Mutating a minibinder against a DUF600 family protein

The target is a DUF600 family protein from Eubacteriales, possibly a single domain: MIFEDAFTEKQSEIISMFLEVIGDNVDTIYVFIQSDEWSAMETCAFGVKGSILGNLEAGISDKDILEIFDVIEDEIIPELEDICKEYDMPMPQEFRYVYNVASGAFDSNYRYGEELSALEDYNSGIEAQKWIDSFKV

The starting minibinder has 70 residues: MVDNYFFISVRDPEGKKAKVIPVKPSEFSGSFLDKLEEFAKEVFSDDEFEKIMKRLIKEAEEAIEYLKKQ

This is the structural model for those sequences.
């Protein structure tokens, strides 16, 4: 198995967890993850008929969302770090996912520590909200 | 405003998850910042604590303020 296969298989588990909790009304899943040596932040949003909604407005319980984030922090991120270390590859410090439910299209984008540390005003919460807002009409 | 859940964790010096702080903009309060400060002081040295806490508090305040304007 090559690095790209191991890495993408692991990150697709994140989308699979969201697919288990969304209703038929959700057409798009947005996931933002920032993780570094000091802290981590995850958030998400849901596309519904041209609007981008939080979990409650999209019909998804807080409990389900918090359980998904727990798994990301406790299992997925450490496993991605282990894969990166095993293959001698850099671990991304920022992940941006867009998943289209009907088509199955999965768009992933990464930024790395050197990029982020060069930004004097980086704020993961603001970056996530700006990114989510960029998809609004 | 989209009231998205922000799932914030603070890590110990060995890189392990030490504290999880789930935050919604609608539920944010000053007591969360106080508790984050107390926790980080238990985990980090005085020099590391000052740097990390200043950063995390500033980031949380700015992010919440931004989200409430949206």
């Amino acid at each position: 198995m090559i690095f790209e296969d191991a890495f993408t298989e692991k990150q697709s588990e994140i989308i699979s967890m969201f697919l288990e909790v969304i209703g038929d009304n959700v057409d798009t899943i947005y996931v933002f993850i920032q993780s570094d040596e000091w802290s981590a932040m995850e958030t998400c949003a849901f596309g519904v008929k041209g609007s981008i909604l939080g979990n409650l407005e999209a019909g998804i319980s807080d409990k389900d969302i918090l359980e998904i984030f727990d798994v990301i922090e406790d299992e997925i991120i450490p496993e991605l770090e282990d894969i990166c270390k095993e293959y001698d590859m850099p671990m991304p410090q920022e992940f941006r996912y867009v998943y289209n439910v009907a088509s199955g299209a999965f768009d992933s984008n990464y930024r790395y520590g050197e990029e982020l540390s060069a930004l004097e005003d980086y704020n993961s919460g603001i970056e996530a909200q700006k990114w989510i807002d960029s998809f609004k009409v | 405003m989209v009231d998205n859940y922000f799932f914030i964790s603070v890590r110990d010096p060995e890189g392990k998850k030490a504290k999880v702080i789930p935050v919604k903009p609608s539920e944010f309060s000053g007591s969360f910042l106080d508790k984050l400060e107390e926790f980080a002081k238990e985990v980090f040295s005085d020099d590391e604590f000052e740097k990390i806490m200043k950063r995390l508090i500033k980031e949380a305040e700015e992010a919440i303020e931004y989200l409430k304007k949206q």

The binder's first strand pairs with the target backbone from Trp38 to Glu42. Nearby, a target helix presents hydrophobic Leu66 and Phe69 among acidic residues. The binder's second helix covers the target surface from Asn123 to Asp133.

Every structure and binding outcome here is computed rather than measured. Mutated residues are always the binder's, and the partners they touch are the target's. Each variant is built from and compared with the incumbent, the best design so far.

Problem: Strand residue Ser9 makes a backbone hydrogen bond with Ala40, and Pro22, in the second strand, rests on Leu66. What does Ser9→Pro + Pro22→Ser do?

Solution: Predicted binding is reduced, and the binder can no longer be placed reliably. Proline lacks the amide hydrogen used in strand pairing, a plausible cause, though either mutation could be responsible.

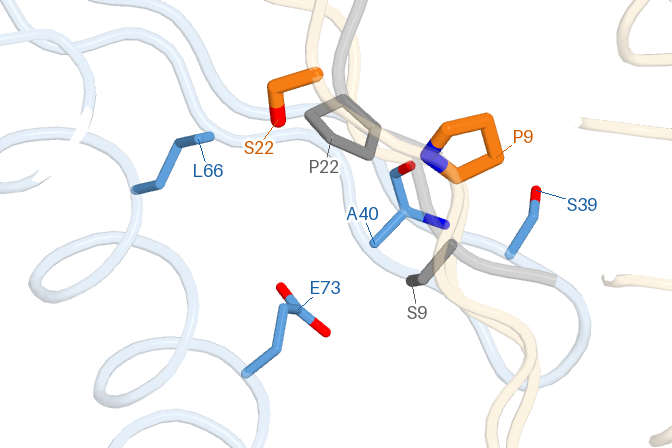
Ser9→Pro + Pro22→Ser, with old side chains gray, new ones orange, and target Ser39, Ala40, Leu66 and Glu73 blue. Here and below, any dashes link polar atoms that lie close in one sampled model; a bond that most other predictions lack is treated as absent in the text.

Problem: In the second helix, Glu62 grazes Asn123 and Ile126, while Ala63 sits against Gly125. How does Glu62→Lys + Ala63→Asn fare?

Solution: The modelled interface deteriorates. Without a trustworthy pose, contacts cannot show whether the reversed charge or the polar asparagine matters more.

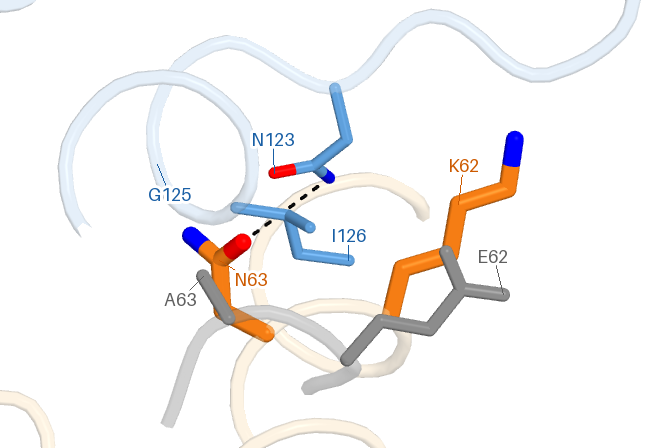
Glu62→Lys + Ala63→Asn beside target Asn123, Gly125 and Ile126.

Problem: Further along that helix, Tyr66 contacts Ile126, Gln129 and Lys130 and hydrogen-bonds to Asp133. What follows from Glu62→Ile + Tyr66→Asp?

Solution: The pair is predicted to be harmful and leaves the pose uncertain. Losing the broad aromatic surface may contribute.

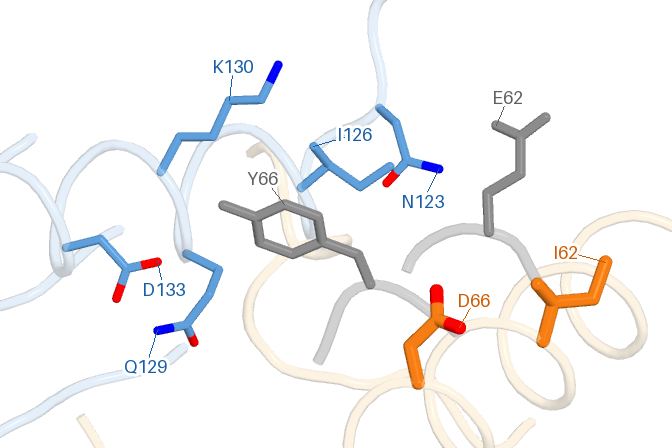
Glu62→Ile + Tyr66→Asp laid onto the earlier pose, near target Ile126, Gln129, Lys130 and Asp133.

Problem: Strand residue Phe7 pairs with Glu42 and touches Leu66 and Phe69, and Ala63 meets Gly125. What about Phe7→Leu + Ala63→Phe?

Solution: The modelled interface improves greatly, and this variant becomes the incumbent. Leu7 keeps the pairing and the Phe69 contact, while Phe63 spans Gly125, Ile126 and Gln129. Binder Asn4 gains hydrogen bonds to Thr43 and Gln129. The new ring probably fills space left open by glycine, although neither mutation is tested alone.

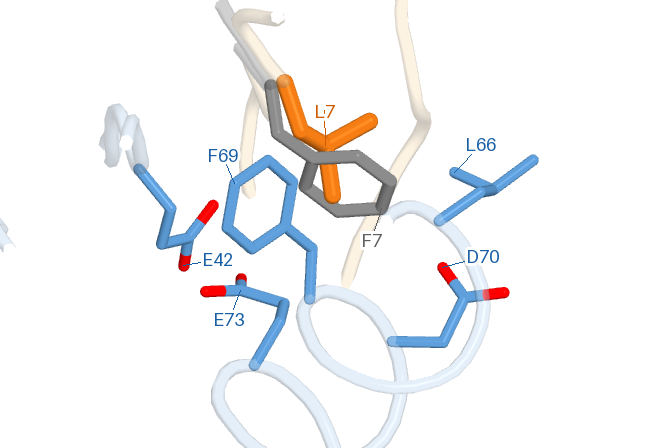
Phe7→Leu with target Glu42, Leu66 and Phe69.

Problem: Leu7 pairs with Glu42, and loop residue Lys17 now only brushes Glu73 and Asp74. How does Leu7→Pro + Lys17→Arg compare?

Solution: Predicted binding is sharply reduced. Arg17 forms a salt bridge with Glu73, but Pro7 loses the backbone bond to Glu42. The interrupted pairing likely outweighs that gain.

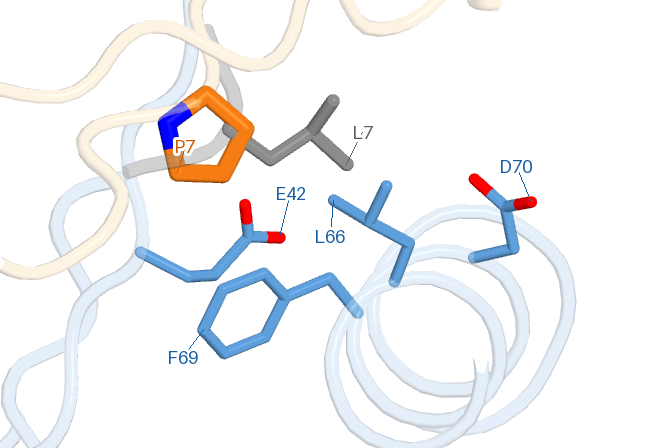
Leu7→Pro with target Glu42, Leu66 and Phe69.

Problem: Loop residue Tyr5 lies against Asp62, Ile65, Leu66 and Phe69. Strand residue Arg11 hydrogen-bonds to Ser35, Asp36 and Trp38 and forms a salt bridge with Glu73. What does Tyr5→Leu + Arg11→Lys do?

Solution: Predicted binding is improved, and both mutations carry forward. Leu5 gives up Phe69 and Lys11 lacks the salt bridge in this model, but their other contacts persist. Slimmer side chains may fit more comfortably, though the contacts do not explain the gain.

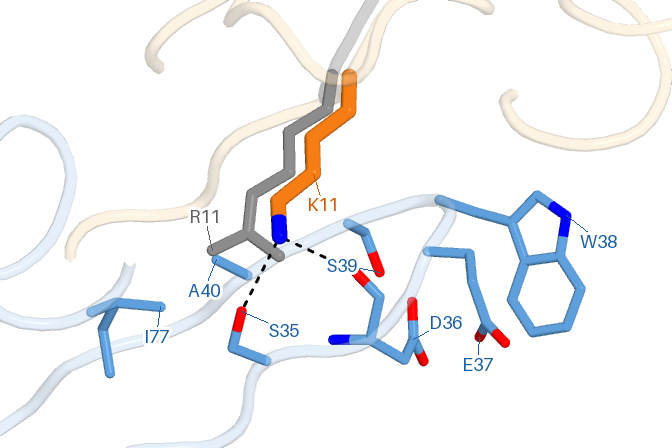
Arg11→Lys among target Ser35, Asp36, Trp38 and Ser39.

Problem: Ser9 pairs with Ala40 and now also hydrogen-bonds to Glu73. What happens with Ser9→Thr?

Solution: The mutation is predicted to be helpful and joins the incumbent. Thr9 keeps the pairing but loses the Glu73 bond. With no contact gained, the reason may be the preference of β-branched threonine for strands.

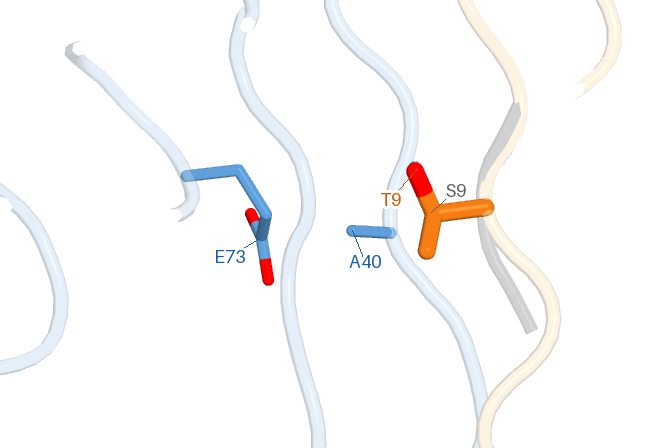
Ser9→Thr beside target Ala40 and Glu73.

Problem: In the loops, Asp3 skims Gly54 and Glu27 has no lasting target contact. How does Asp3→Asn + Glu27→Thr fare?

Solution: The modelled interface deteriorates markedly. Both positions stay peripheral, while binder Glu59 and Glu62 lose contacts with Asn123. The local contacts do not account for so large an effect.

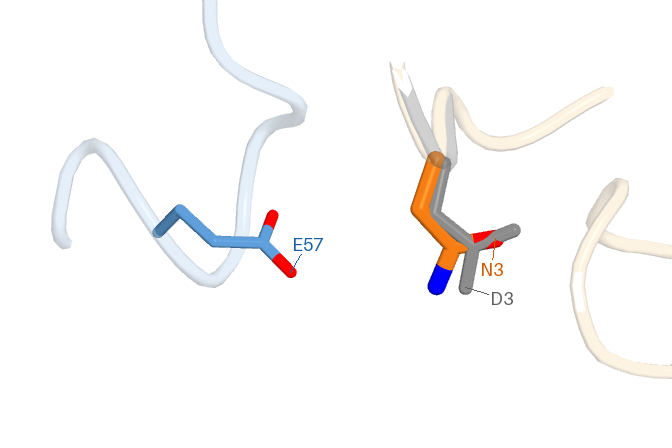
Asp3→Asn near target Glu57.

Problem: Terminal Met1 lightly touches Lys136, and Ile21, in the second strand, has no regular target partner. What does Met1→Gln + Ile21→Val bring?

Solution: Predicted binding is reduced, although contacts at both positions are unchanged. The smaller valine might loosen the binder's own packing, but the cause is unclear.

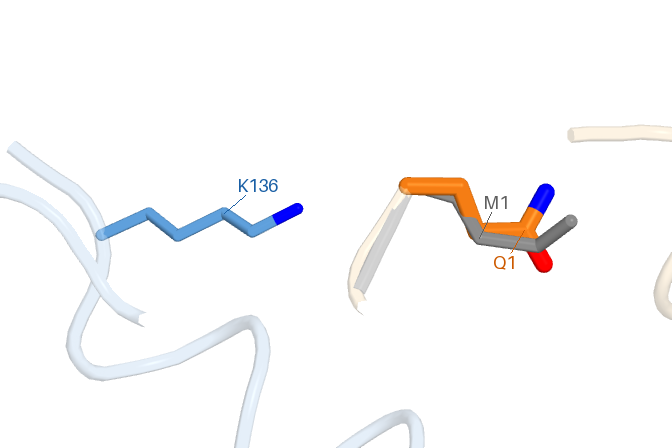
Met1→Gln near target Lys136.

Problem: Loop residue Asn4 bridges Thr43 and Gln129, and strand residue Val10 grazes Trp38. What follows from Asn4→Ser + Val10→Ala?

Solution: The pair is predicted to be very harmful. Ser4 bonds to the backbone of Cys44 instead. Serine may be too short to bridge the old partners, and alanine may weaken the strand.

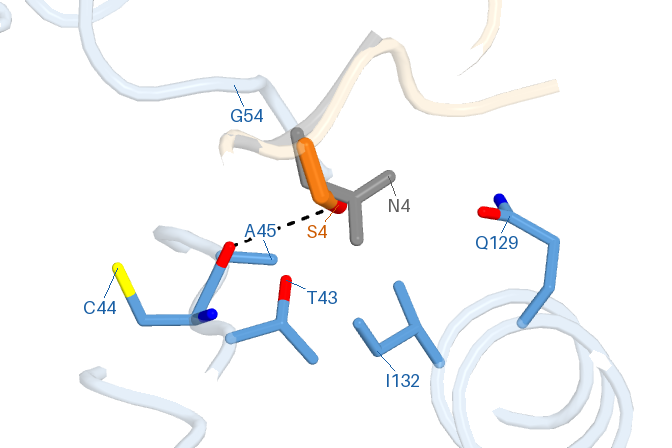
Asn4→Ser with target Thr43, Cys44 and Gln129.

Problem: In the binder's second helix, Ile52 touches Trp38, and Phe63 covers Gly125, Ile126 and Gln129. What about Ile52→Leu + Phe63→Val?

Solution: The modelled interface deteriorates. Leu52 retains Trp38, whereas Val63 hardly reaches the target, suggesting that position 63 needs bulk.

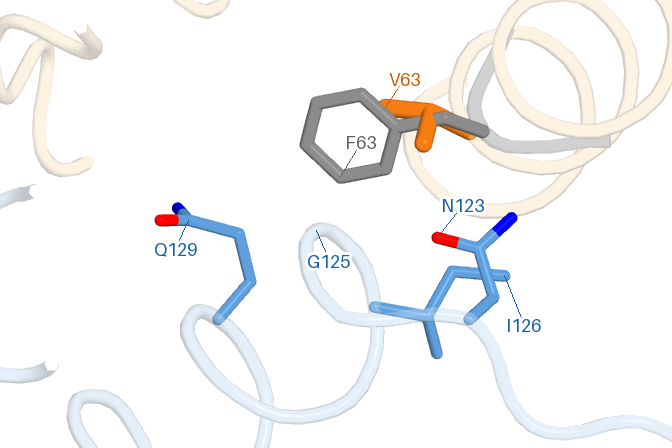
Phe63→Val opposite target Gly125, Ile126 and Gln129.

Problem: Strand residue Phe6 nestles against Met41, Thr43 and Gln129, and helical Arg55 leans on Trp38. How does Phe6→Tyr + Arg55→Phe compare?

Solution: Predicted binding is greatly reduced. Tyr6 hydrogen-bonds to Gln129, but Phe55 makes no persistent contact. Both burying a hydroxyl and losing the Trp38 contact could be costly.

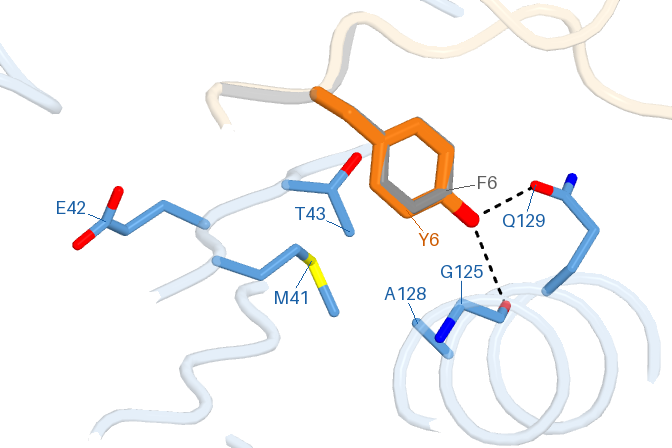
Phe6→Tyr with target Met41, Thr43 and Gln129.

Problem: Starting from those same Phe6 and Arg55 contacts, what does Phe6→Tyr + Arg55→Asn do?

Solution: It is predicted to be harmful, though less severely. Tyr6 bonds to Gln129 and the Gly125 backbone, and Asn55 loses Trp38. Alongside Tyr6, asparagine seems better tolerated than phenylalanine, but tyrosine's own effect remains unresolved.

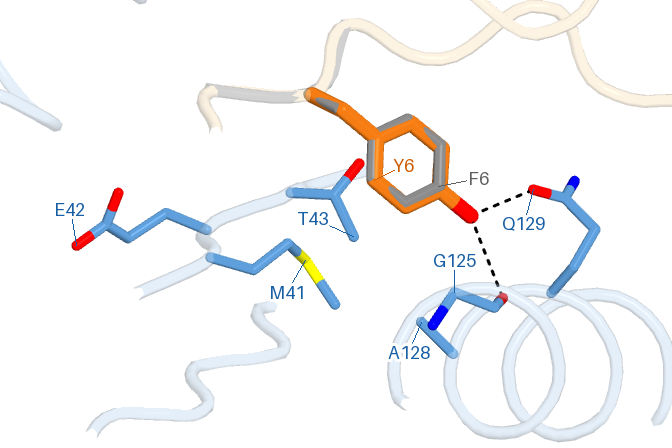
Phe6→Tyr with target Gly125, Ala128 and Gln129.

Problem: Leu5 contacts Asp62, Ile65 and Leu66, while binder Glu62 hydrogen-bonds to Asn123. What happens with Leu5→Lys + Glu62→Gln?

Solution: The modelled interface deteriorates sharply. Gln62 keeps its bond. Lys5 gains a salt bridge to target Asp62 but loses Ile65, and binder Lys24 loses its own bridge to Asp62. Hydrophobic contact appears to be sacrificed merely to exchange charge partners.

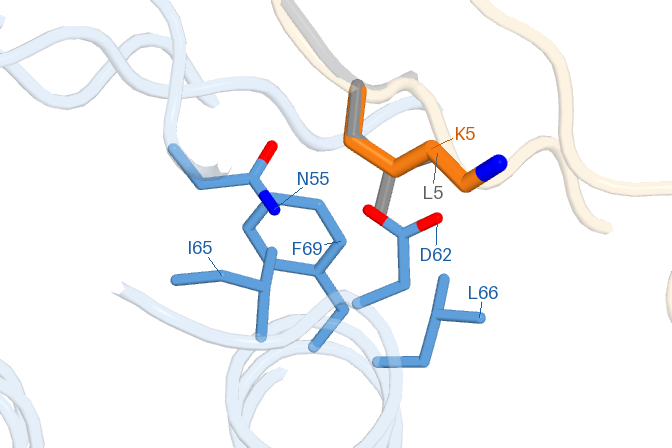
Leu5→Lys beside target Asp62, Ile65 and Leu66.

Problem: Lys11 engages Ser35, Asp36, Trp38 and Ser39, and in the incumbent it also has a salt bridge to Glu73. How does Lys11→Arg fare?

Solution: Predicted binding is reduced. Arg11 keeps similar contacts, but binder Leu7 loses Leu66 and binder Lys17 loses Asp74. This single mutation shows a modelled preference for lysine, perhaps because the bulkier arginine shifts the binder.

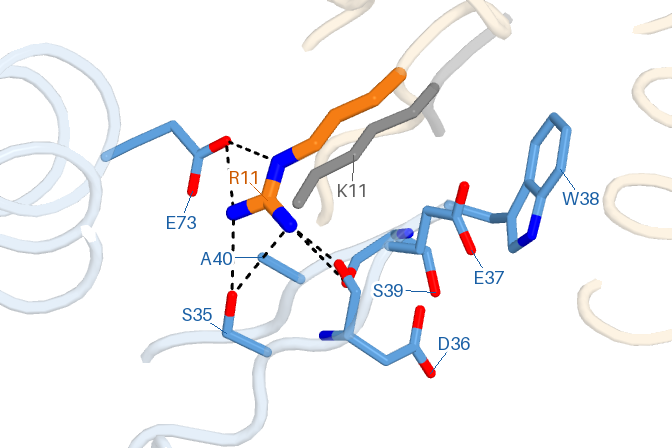
Lys11→Arg among target Ser35, Asp36, Trp38 and Glu73.

Problem: Asp3 brushes Gly54, and Lys11 holds the contacts just described. What follows from Asp3→Thr + Lys11→Asn?

Solution: The pair is predicted to be strongly harmful. Thr3 bonds to Glu57, while Asn11 keeps Trp38 and bonds to the Glu37 backbone but loses Ser35, Asp36 and Glu73. A short, neutral side chain probably serves this acidic site poorly.

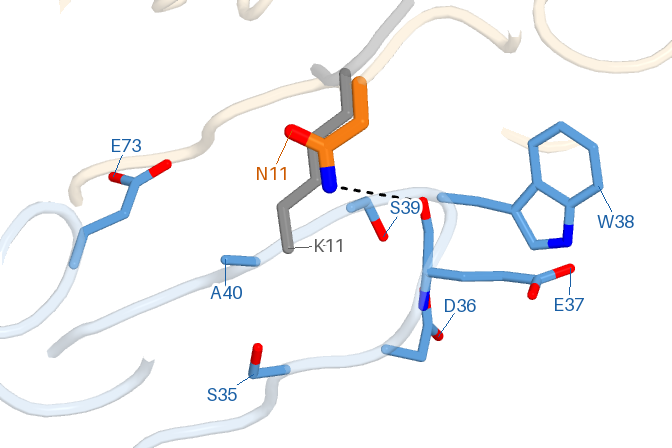
Lys11→Asn among target Ser35, Glu37, Trp38 and Glu73.

Problem: Leu5 rests on Asp62, Ile65 and Leu66, and Arg55 on Trp38. What does Leu5→Phe + Arg55→Leu do?

Solution: Predicted binding is much reduced. Phe5 adds Phe69, but Leu55 loses Trp38, and binder Glu59 and Glu62 lose contacts with Asn123. Arginine may help seat the second helix, though the ring at position 5 could also be at fault.

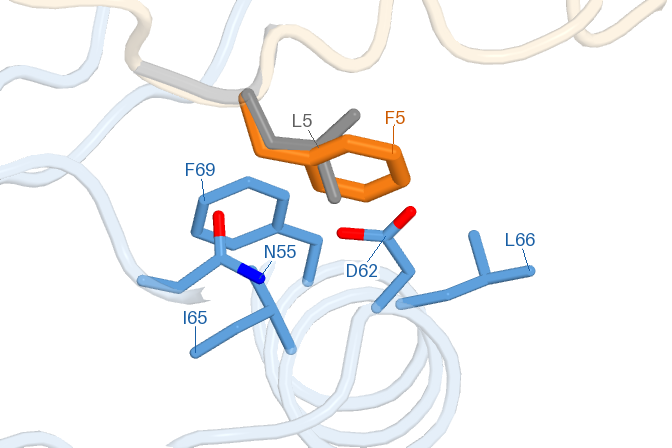
Leu5→Phe beside target Ile65, Leu66 and Phe69.

The best design carries Tyr5→Leu + Phe7→Leu + Ser9→Thr + Arg11→Lys + Ala63→Phe. Its interface is modelled with confidence, and predicted binding is greatly improved over the start.

Its sequence is: MVDNLFLITVKDPEGKKAKVIPVKPSEFSGSFLDKLEEFAKEVFSDDEFEKIMKRLIKEAEEFIEYLKKQ

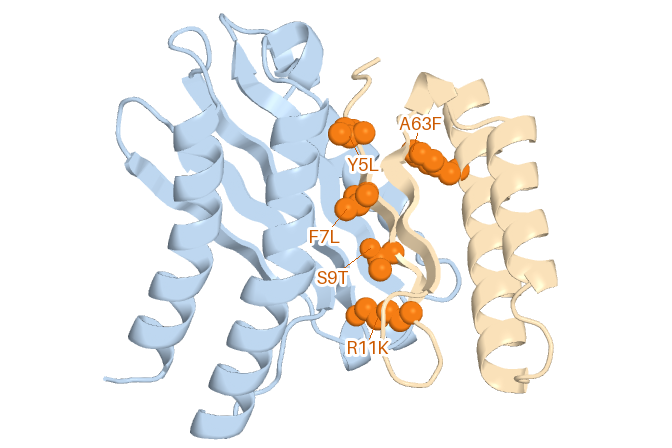
The whole final complex, with the target pale blue, the binder pale orange and the mutated side chains as orange spheres.

The predictions favor a binder strand that pairs with target Glu42, Ala40 and Trp38 through positions 7, 9 and 11. Threonine over serine at 9 and lysine over arginine at 11 are the preferences isolated by single mutations. Paired mutations suggest leucines at 5 and 7 against the target's hydrophobic helix face, a bridging asparagine at 4, and phenylalanine at 6. On the binder's second helix, they point to a large aromatic at 63 over target Gly125, tyrosine at 66, and arginine at 55 beside target Trp38, with binder Glu59 and Glu62 holding target Asn123.

The predictions disfavor variants with proline in the pairing strand, lysine at 5, a short side chain at 11, or small or polar replacements for the rings at 63 and 66. A new hydrogen bond or salt bridge is not enough to improve the modelled interface when existing pairing or packing is lost.